Side chains for a minibinder against serine O-acetyltransferase

This site on a Microbacteriaceae serine O-acetyltransferase poses a mixed chemical problem. It is built mostly of loops, in which hydrophobic side chains lie among positive charges and the exposed backbone of a glycine-rich stretch. Covering the greasy patches also strips water from nearby polar groups, which then need new partners.

The target sequence, possibly one domain of the enzyme, is: MDLQGNVTAGTGAASLTPGAVLRTVLTARYSAVFLYRLSQRTGRWLPFLAGLIKQFNQFLTGADLAWQSSAGSGLVLFHPSGVVIGPDVRLGRDCKIQQGVTLGGLGSSHGAPPASPTIGNRVAVGAGARVIGKIELADDCEVGANAVVTKSGPAGWVAVGIPATWRARSEHRQPQ

The starting 63-residue minibinder is: SMIDIKIYNASQEDYDRIRDYLLSIGFRQEEEVIFRRDDIYVVANWFENGYGVWYIDLFIVRQ

Computed backbone of the complex, before any changes:
């Protein structure tokens, strides 16, 4: 559930107390996700209004979240400023996105329509990273800060650098 | 040391001119969206924001 995931991210609490819920609803991180979901529901029937909701969301939070994309439950935008999610991007459940991240299609492909990333469950994307093109990031991947990912990655691996390279996750890596 | 530029309402021709300019001043295209000259990388992409507006995303990094 988006609300519970964002309450935990904002407060450190796993439970849904009234004070934690209110504080989360008033924060930019939950507002960005809430307005994103509203724009998606609106866009199926009223695309113009979905566009207005997206523009309002971008004004309020700094996040540019296309209503034509999809994301499973539990999406967390820790700091929504500068986040771009392009149309036709697909994210699975429980993804965590830092500030300044771009998930976008590849519009410069000659003779073909833009193709957008497909991102699995529980993927974490570090600040300023870019995930570009018709690529697949499998479940539990991690993208390092400022990495530029243009190639698909296997489950549980970590992408770093420009251009990004995928590396197997170390067993001694501490969860944080 | 990082510059992030967005150019709104850009055509494919606008993107092609930027790419050609980068190539003319010595960048090599290492991948479809990544250009490199020495220690400078330019990540240049052109895509739509879902509302019929196309823009160019430029990310310039010195490593």
């Amino acid at each position: 559930m988006d609300l519970q995931g964002n309450v935990t991210a904002g407060t450190g609490a796993a439970s849904l107390t009234p004070g934690a819920v209110l504080r989360t609803v008033l924060t930019a991180r939950y507002s960005a996700v809430f307005l994103y979901r509203l724009s998606q529901r609106t866009g199926r029937w009223l695309p113009f209004l979905a566009g207005l909701i997206k523009q309002f969301n971008q004004f309020l939070t700094g996040a540019d979240l296309a209503w034509q994309s999809s994301a499973g439950s539990g999406l967390v935008l820790f700091h929504p400023s500068g986040v771009v999610i392009g149309p036709d991007v697909r994210l699975g459940r429980d993804c965590k996105i830092q500030q300044g991240v771009t998930l976008g299609g590849l519009g410069s492909s000659h003779g073909a329509p833009p193709a957008s990333p497909t991102i699995g469950n529980r993927v974490a994307v570090g600040a300023g990273a870019r995930v570009i093109g018709k690529i697949e990031l499998a479940d539990d991947c991690e993208v390092g800060a400022n990495a530029v990912v243009t190639k698909s990655g296997p489950a549980g691996w970590v992408a770093v650098g420009i251009p990004a390279t995928w590396r197997a996750r170390s067993e001694h890596r501490q969860p944080q | 040391s990082m510059i992030d530029i967005k150019i709104y309402n850009a055509s494919q021709e606008d993107y092609d001119r930027i790419r050609d300019y980068l190539l003319s001043i010595g960048f090599r295209q290492e991948e479809e969206v990544i250009f490199r000259r020495d220690d400078i990388y330019v990540v240049a992409n052109w895509f739509e924001n879902g509302y019929g507006v196309w823009y160019i995303d430029l990310f310039i990094v010195r490593q």

All structures and outcomes here are predictions, untested by experiment. Each trial makes two substitutions in the reference, the best binder so far, so an outcome belongs to the pair.

Trial 1 makes E32Q and Y41S. Binder loop residue E32 touches target L106 and hydrogen-bonds to S109, while Y41, on strand 4, covers target I162 and P163. The pair is predicted to be harmless, and the reference stays. Q32 keeps only the L106 contact and S41 scarcely reaches I162, but binder R36 gains a hydrogen bond to the I162 backbone, perhaps compensating.

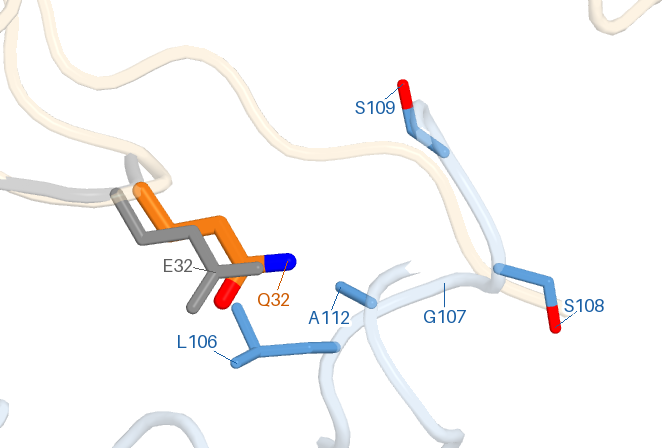
E32Q (old side chain gray, new orange) beside target L106 and S109 (blue). These views use one predicted model apiece and draw its polar contacts as dashes; some don't hold up in repeat predictions, and the text doesn't count them.

Trial 2 makes I34Y and E48Q. Binder I34, on strand 3, rests against target V148 and P163, and E48, on strand 4, grazes target P87. The variant is less likely to bind, by the model. No reliable complex emerges, so crowding by the larger tyrosine is only a guess.

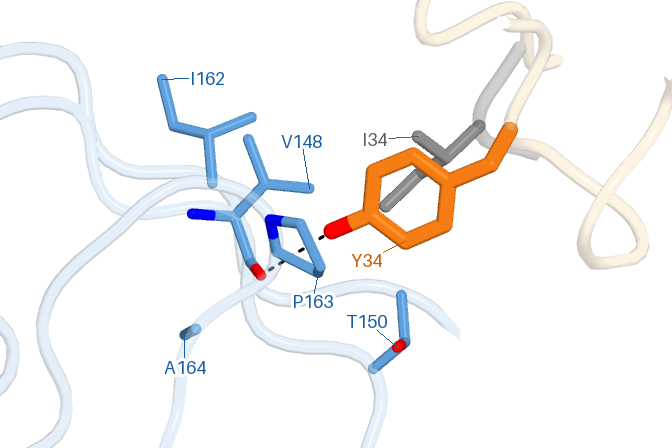
I34Y near target V148 and P163.

Trial 3 makes E31L and D57N. Binder E31, on strand 2, hydrogen-bonds to target T150 and forms a salt bridge with K151, while D57, on strand 5, pairs with target R130. The substitutions are predicted to impair binding. The binder's placement becomes uncertain, plausibly because two positive target residues lose acidic partners at once.

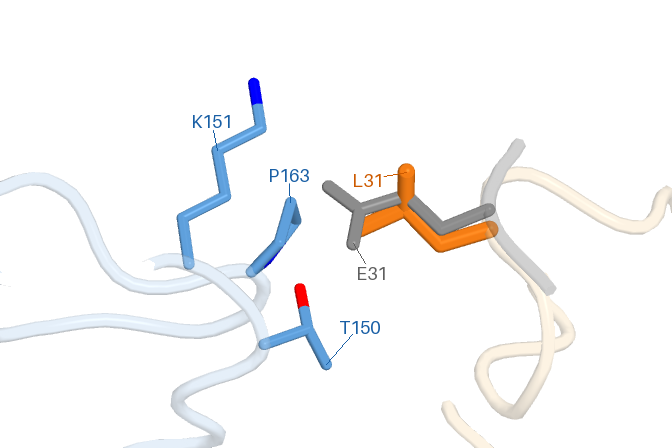
E31L near target T150 and K151.

Trial 4 makes D4A and V43L. Binder D4, on strand 1, also forms a salt bridge with target R130, and V43, on strand 4, meets target V148. Predicted binding holds steady, and the reference is kept. The bridge disappears, while L43 reaches target R130 and I132. Either D57 is partner enough for the arginine or the new packing offsets the loss.

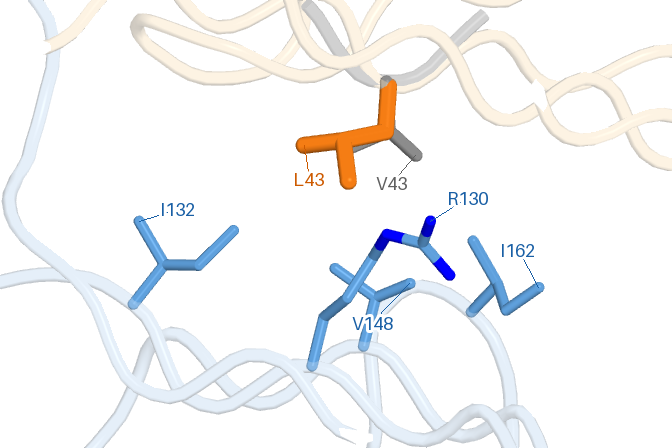
V43L among target R130, I132 and V148.

Trial 5 makes D4Q and I34M, replacing the acid beside target R130 and the isoleucine against target V148 and P163. The pair is predicted to diminish binding and yields no dependable structure. Since trial 4 tolerates losing the acid, suspicion leans toward the flexible methionine.

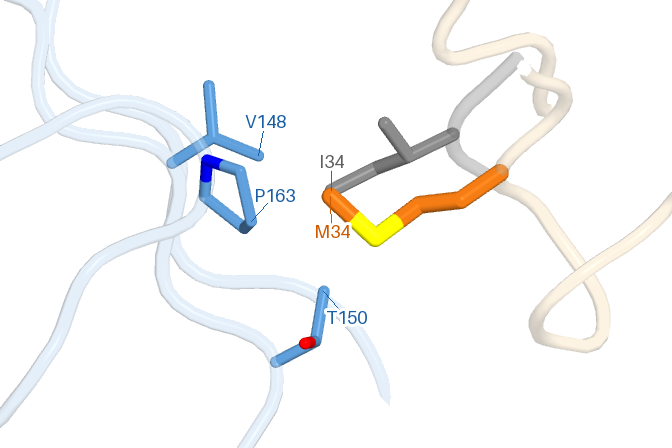
I34M near target V148 and P163.

Trial 6 makes E31D and V33I. Binder E31 engages target T150 and K151, and loop residue V33 touches target I132. The variant is about as likely to bind, by the model, and is not adopted. The shorter D31 keeps the T150 hydrogen bond without the salt bridge, and I33 touches both I132 and T150. The bridge to K151 thus looks replaceable.

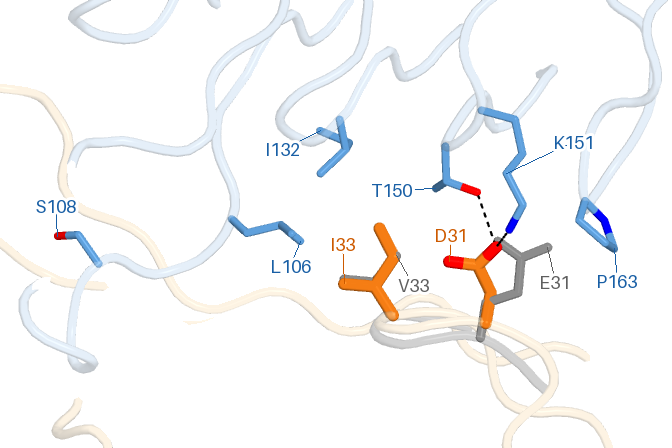
V33I and E31D near target I132, T150 and K151.

Trial 7 makes V33K and N45M. Binder V33 lies against target I132, and N45, on strand 4, hydrogen-bonds to the backbone of target G105. The change is predicted to be harmful. The complex cannot be placed reliably, but chemistry suggests two causes: lysine brings charge to a hydrophobic patch, and methionine cannot reproduce an amide's hydrogen bonding.

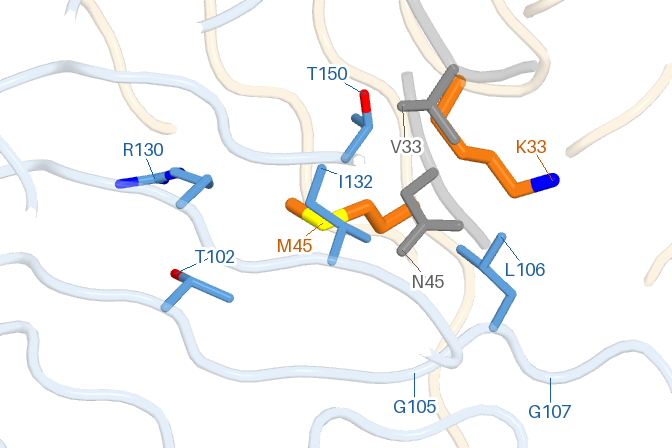
N45M and V33K near target G105 and I132.

Trial 8 makes W46R and Y51S. Binder W46, on strand 4, lies against target G107 and shares a backbone hydrogen bond with it, while loop residue Y51 touches target G51, K54 and W67. The pair is predicted to improve binding and enters the reference. R46 bonds backbone to backbone with target S108, and both S51 and the backbone of binder N49 hydrogen-bond to target K54. A small polar residue may suit that lysine better than a ring does, though either substitution could be responsible.

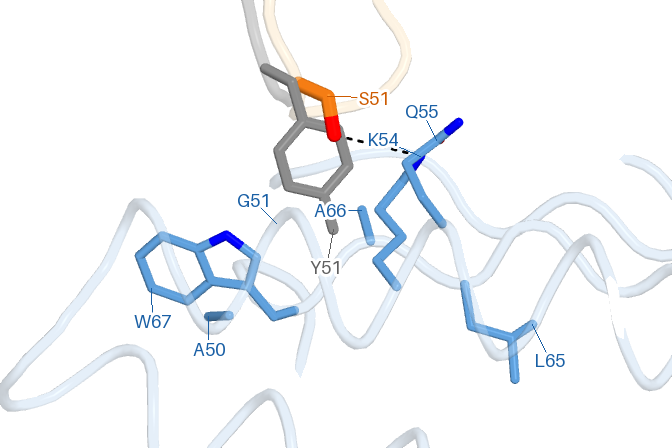
Y51S near target G51, K54 and W67.

Trial 9 makes Y41F and F59Y. Binder Y41 touches target I162, and F59, on strand 5, spans target R130, N146 and V148. The variant is less likely to bind, by the model. F41 retains its contact and Y59 adds a hydrogen bond to N146, so the local contacts offer little explanation. Farther off, binder F47 loses target T102 and binder E32 loses target S109.

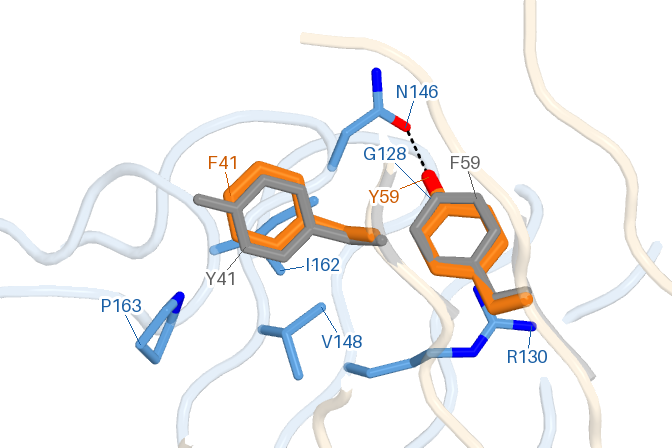
F59Y and Y41F near target R130, N146 and I162.

Trial 10 makes K6M and F47V. Binder K6, on strand 1, sits near the like charge of target R130, and F47, on strand 4, covers target V84 and T102. The substitutions are predicted to impair binding. V47 reaches neither of the ring's partners, and the lost packing probably outweighs any relief from charge repulsion.

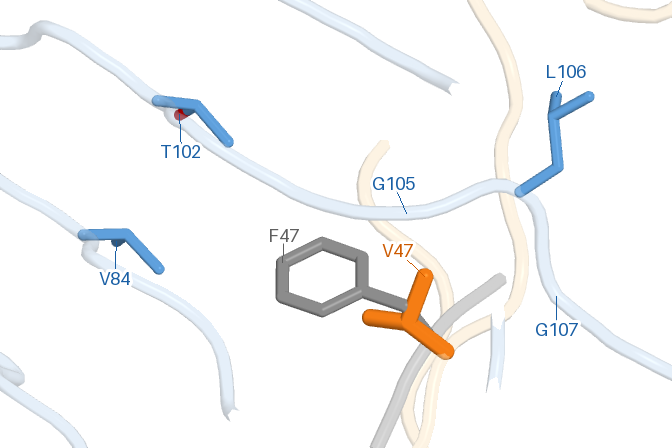
F47V near target V84 and T102.

Trial 11 makes D4Y and G50Y. Binder D4 pairs with target R130, and the backbone of loop residue G50 hydrogen-bonds to target Q68. The pair is predicted to diminish binding sharply, leaving no trustworthy complex. Glycine permits backbone angles that other residues resist, so the loop may be distorted, although a ring at position 4 could also interfere.

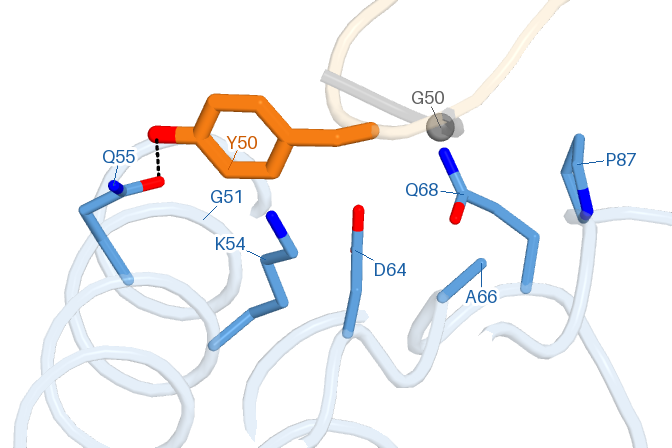
G50Y near target A66 and Q68.

Trial 12 makes E30M and E32T. Binder E30, on strand 2, just reaches target P163, while E32 contacts target L106 and S109. The change is predicted to be harmless, and the reference stands. M30 settles against the proline, and T32 keeps the leucine contact without the S109 hydrogen bond, which again appears expendable.

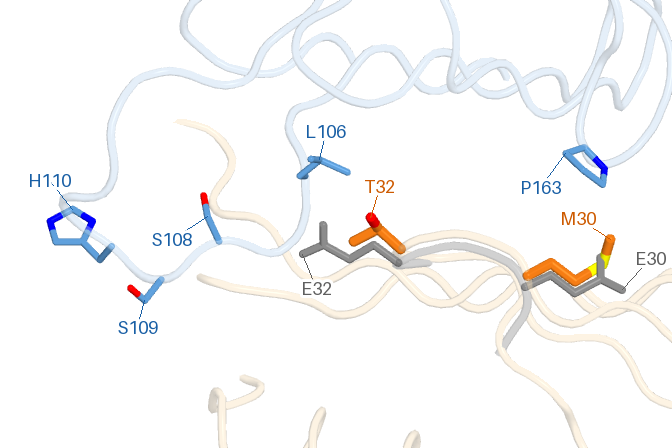
E32T and E30M near target L106, S109 and P163.

Trial 13 makes E32A and F59I, altering the binder's contacts with target L106 and S109 and with target R130, N146 and V148, respectively. The pair is predicted to be harmful. A32 still touches L106, but I59 retains only R130. Given the earlier tolerance at position 32, losing the broad aromatic face is the likelier cause.

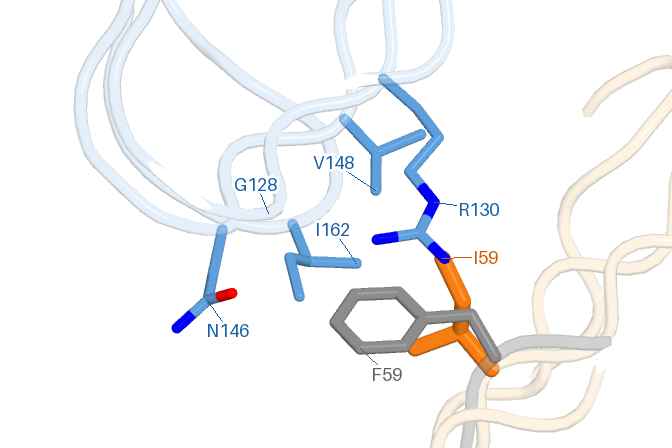
F59I near target R130, N146 and V148.

Trial 14 makes I34L and E48H. Binder I34 meets target V148 and P163, and E48 lightly brushes target P87. The variant is less likely to bind, by the model. L34 keeps only P163, while H48 remains peripheral. Leucine is an isomer of isoleucine, so shape may matter here, although histidine cannot be cleared.

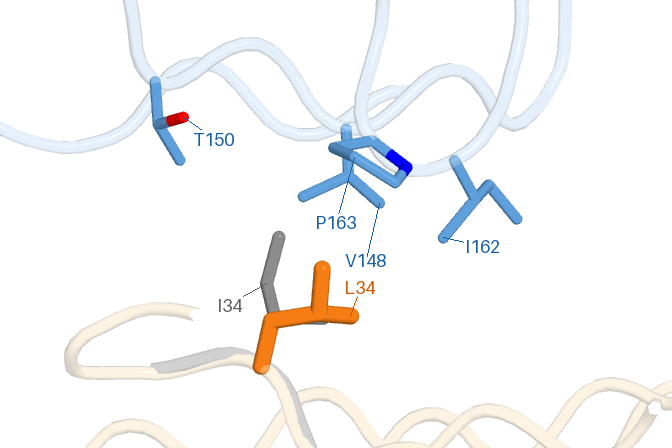
I34L near target V148, I162 and P163.

Trial 15 makes Y15K and E31Y. Binder Y15, on the helix, touches target S108, and E31 contacts target T150, K151 and P163. Predicted binding is essentially unchanged, and the reference remains. K15 finds no lasting partner, while Y31 lies against target L106 and T150, apparently trading polar interactions for packing. This tolerance hints that D57N is the costlier substitution in trial 3.

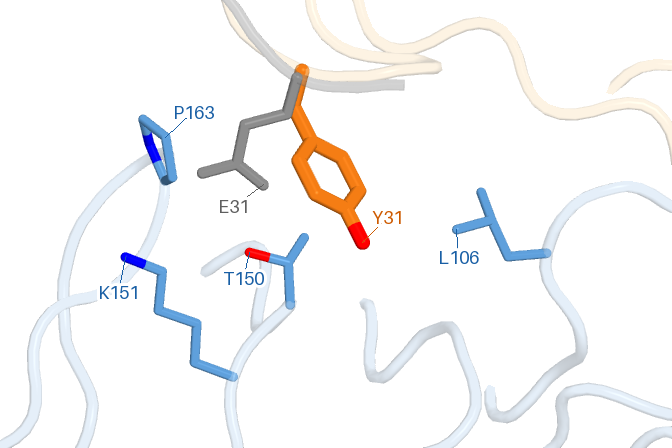
E31Y near target L106, T150 and K151.

Trial 16 makes V43I and R46S. Binder V43 touches target V148, and R46 shares a backbone hydrogen bond with target S108. The substitutions are predicted to impair binding. I43 preserves its contact, but S46 loses the bond and only skims the glycine-rich loop. Serine has the same backbone groups, so the side chain may influence how the strand lines up.

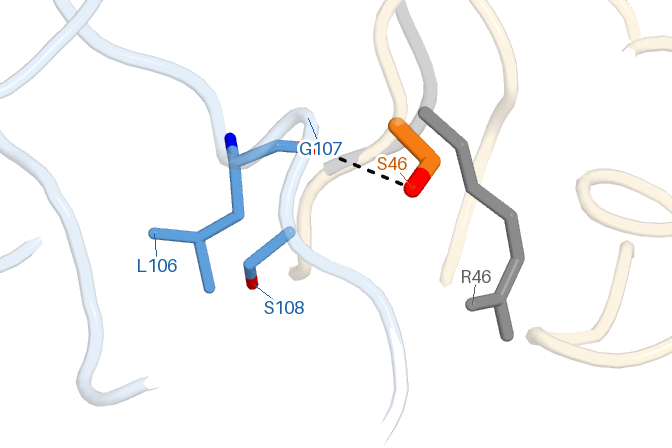
R46S beside target L106, G107 and S108.

Trial 17 makes Q12R and Y55V. Binder Q12, on the helix, hydrogen-bonds to the backbone of target S108, and Y55, on strand 5, grazes target D64. The pair is predicted to boost binding and is carried forward. R12 rests against target H110 and hydrogen-bonds to it, V55 has no consistent contact, and binder K6 gains a hydrogen bond to target T102. Arginine's longer reach may help, as may removing the bulky tyrosine.

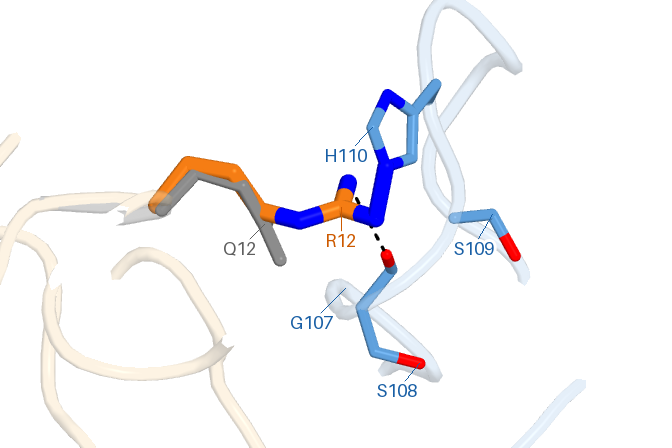
Q12R near target S108, S109 and H110.

Trial 18 makes E48Q and G50H. Binder E48 lies at the edge of target P87, and G50 bonds through its backbone to target Q68. The variant is far less likely to bind, by the model, and has no credible bound arrangement. The parallel with trial 11 points to the glycine, though E48Q also appears in the unfavorable trial 2.

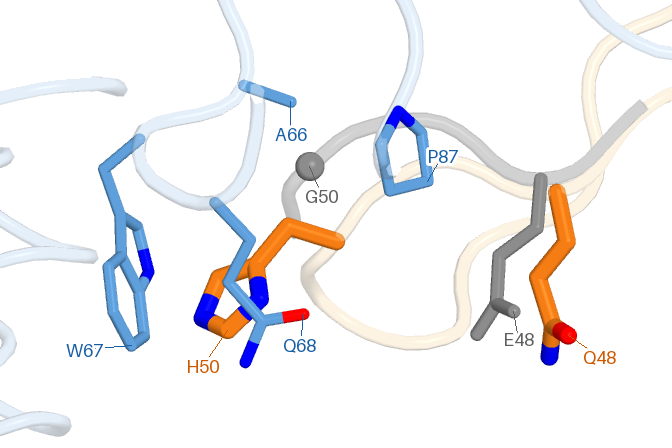
G50H and E48Q near target Q68 and P87.

Trial 19 makes F47Y and E48S. Binder F47 covers target V84 and T102, while E48 hardly meets target P87. The pair is predicted to be helpful and joins the reference. Y47 keeps both ring contacts, S48 settles against P87, and binder Y15 and V33 gain contact with target L106. Binder N45 and R46 exchange their backbone partners for others in the same target loop. A smaller residue at position 48 may allow closer seating, but the new hydroxyl at 47 could contribute too.

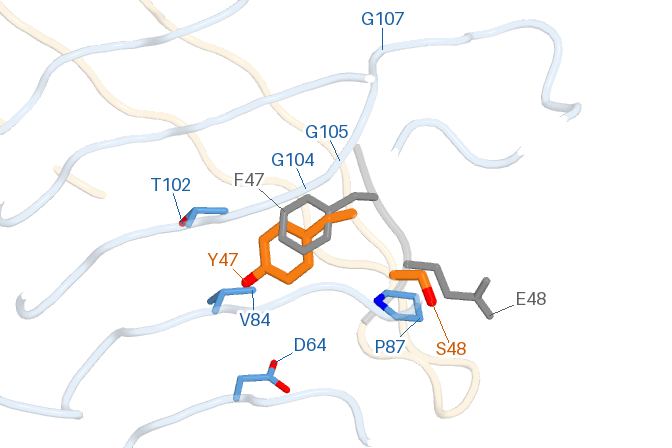
F47Y and E48S near target V84, P87 and T102.

The best design overall is this last reference, carrying Q12R, W46R, F47Y, E48S, Y51S and Y55V. By the model it is far more likely to bind than the start, and its interface is confidently predicted.

Its sequence is: SMIDIKIYNASREDYDRIRDYLLSIGFRQEEEVIFRRDDIYVVANRYSNGSGVWVIDLFIVRQ

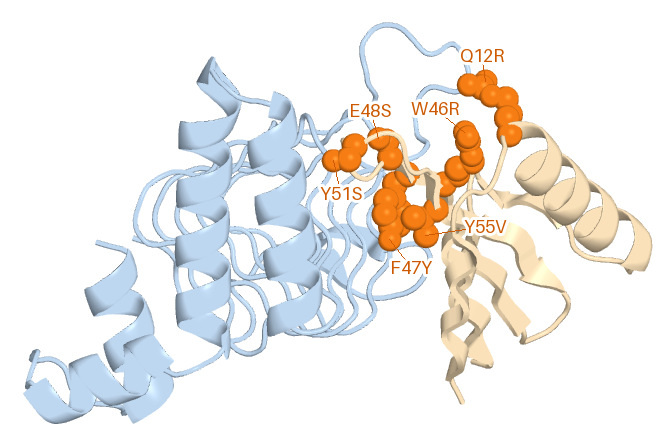
The final complex, with the target pale blue, the binder pale orange and side chains that differ from the start as orange spheres.

The predictions favor a binder whose strands lay well-fitted hydrophobic side chains across the target's loops: isoleucine at 34 against target P163, phenylalanine at 59 over target R130, N146 and V148, and an aromatic ring at 47 over target V84 and T102. Around these, they favor an acid facing target R130, probably D57 above all, and hydrogen bonds from binder N45, R46 and R12 to the target backbone between G104 and S109. Serines at binder positions 48 and 51 and valine at 55 accompany predicted gains, while positions 30 to 32 accept varied chemistry.

The predictions most strongly disfavor variants with a bulky residue in place of binder G50. They also argue against reshaping I34, shrinking the side chains at 46, 47 or 59, and combining a charge at 33 with loss of the amide at 45. Because every substitution is tested with a partner, each of these single-position preferences remains an inference.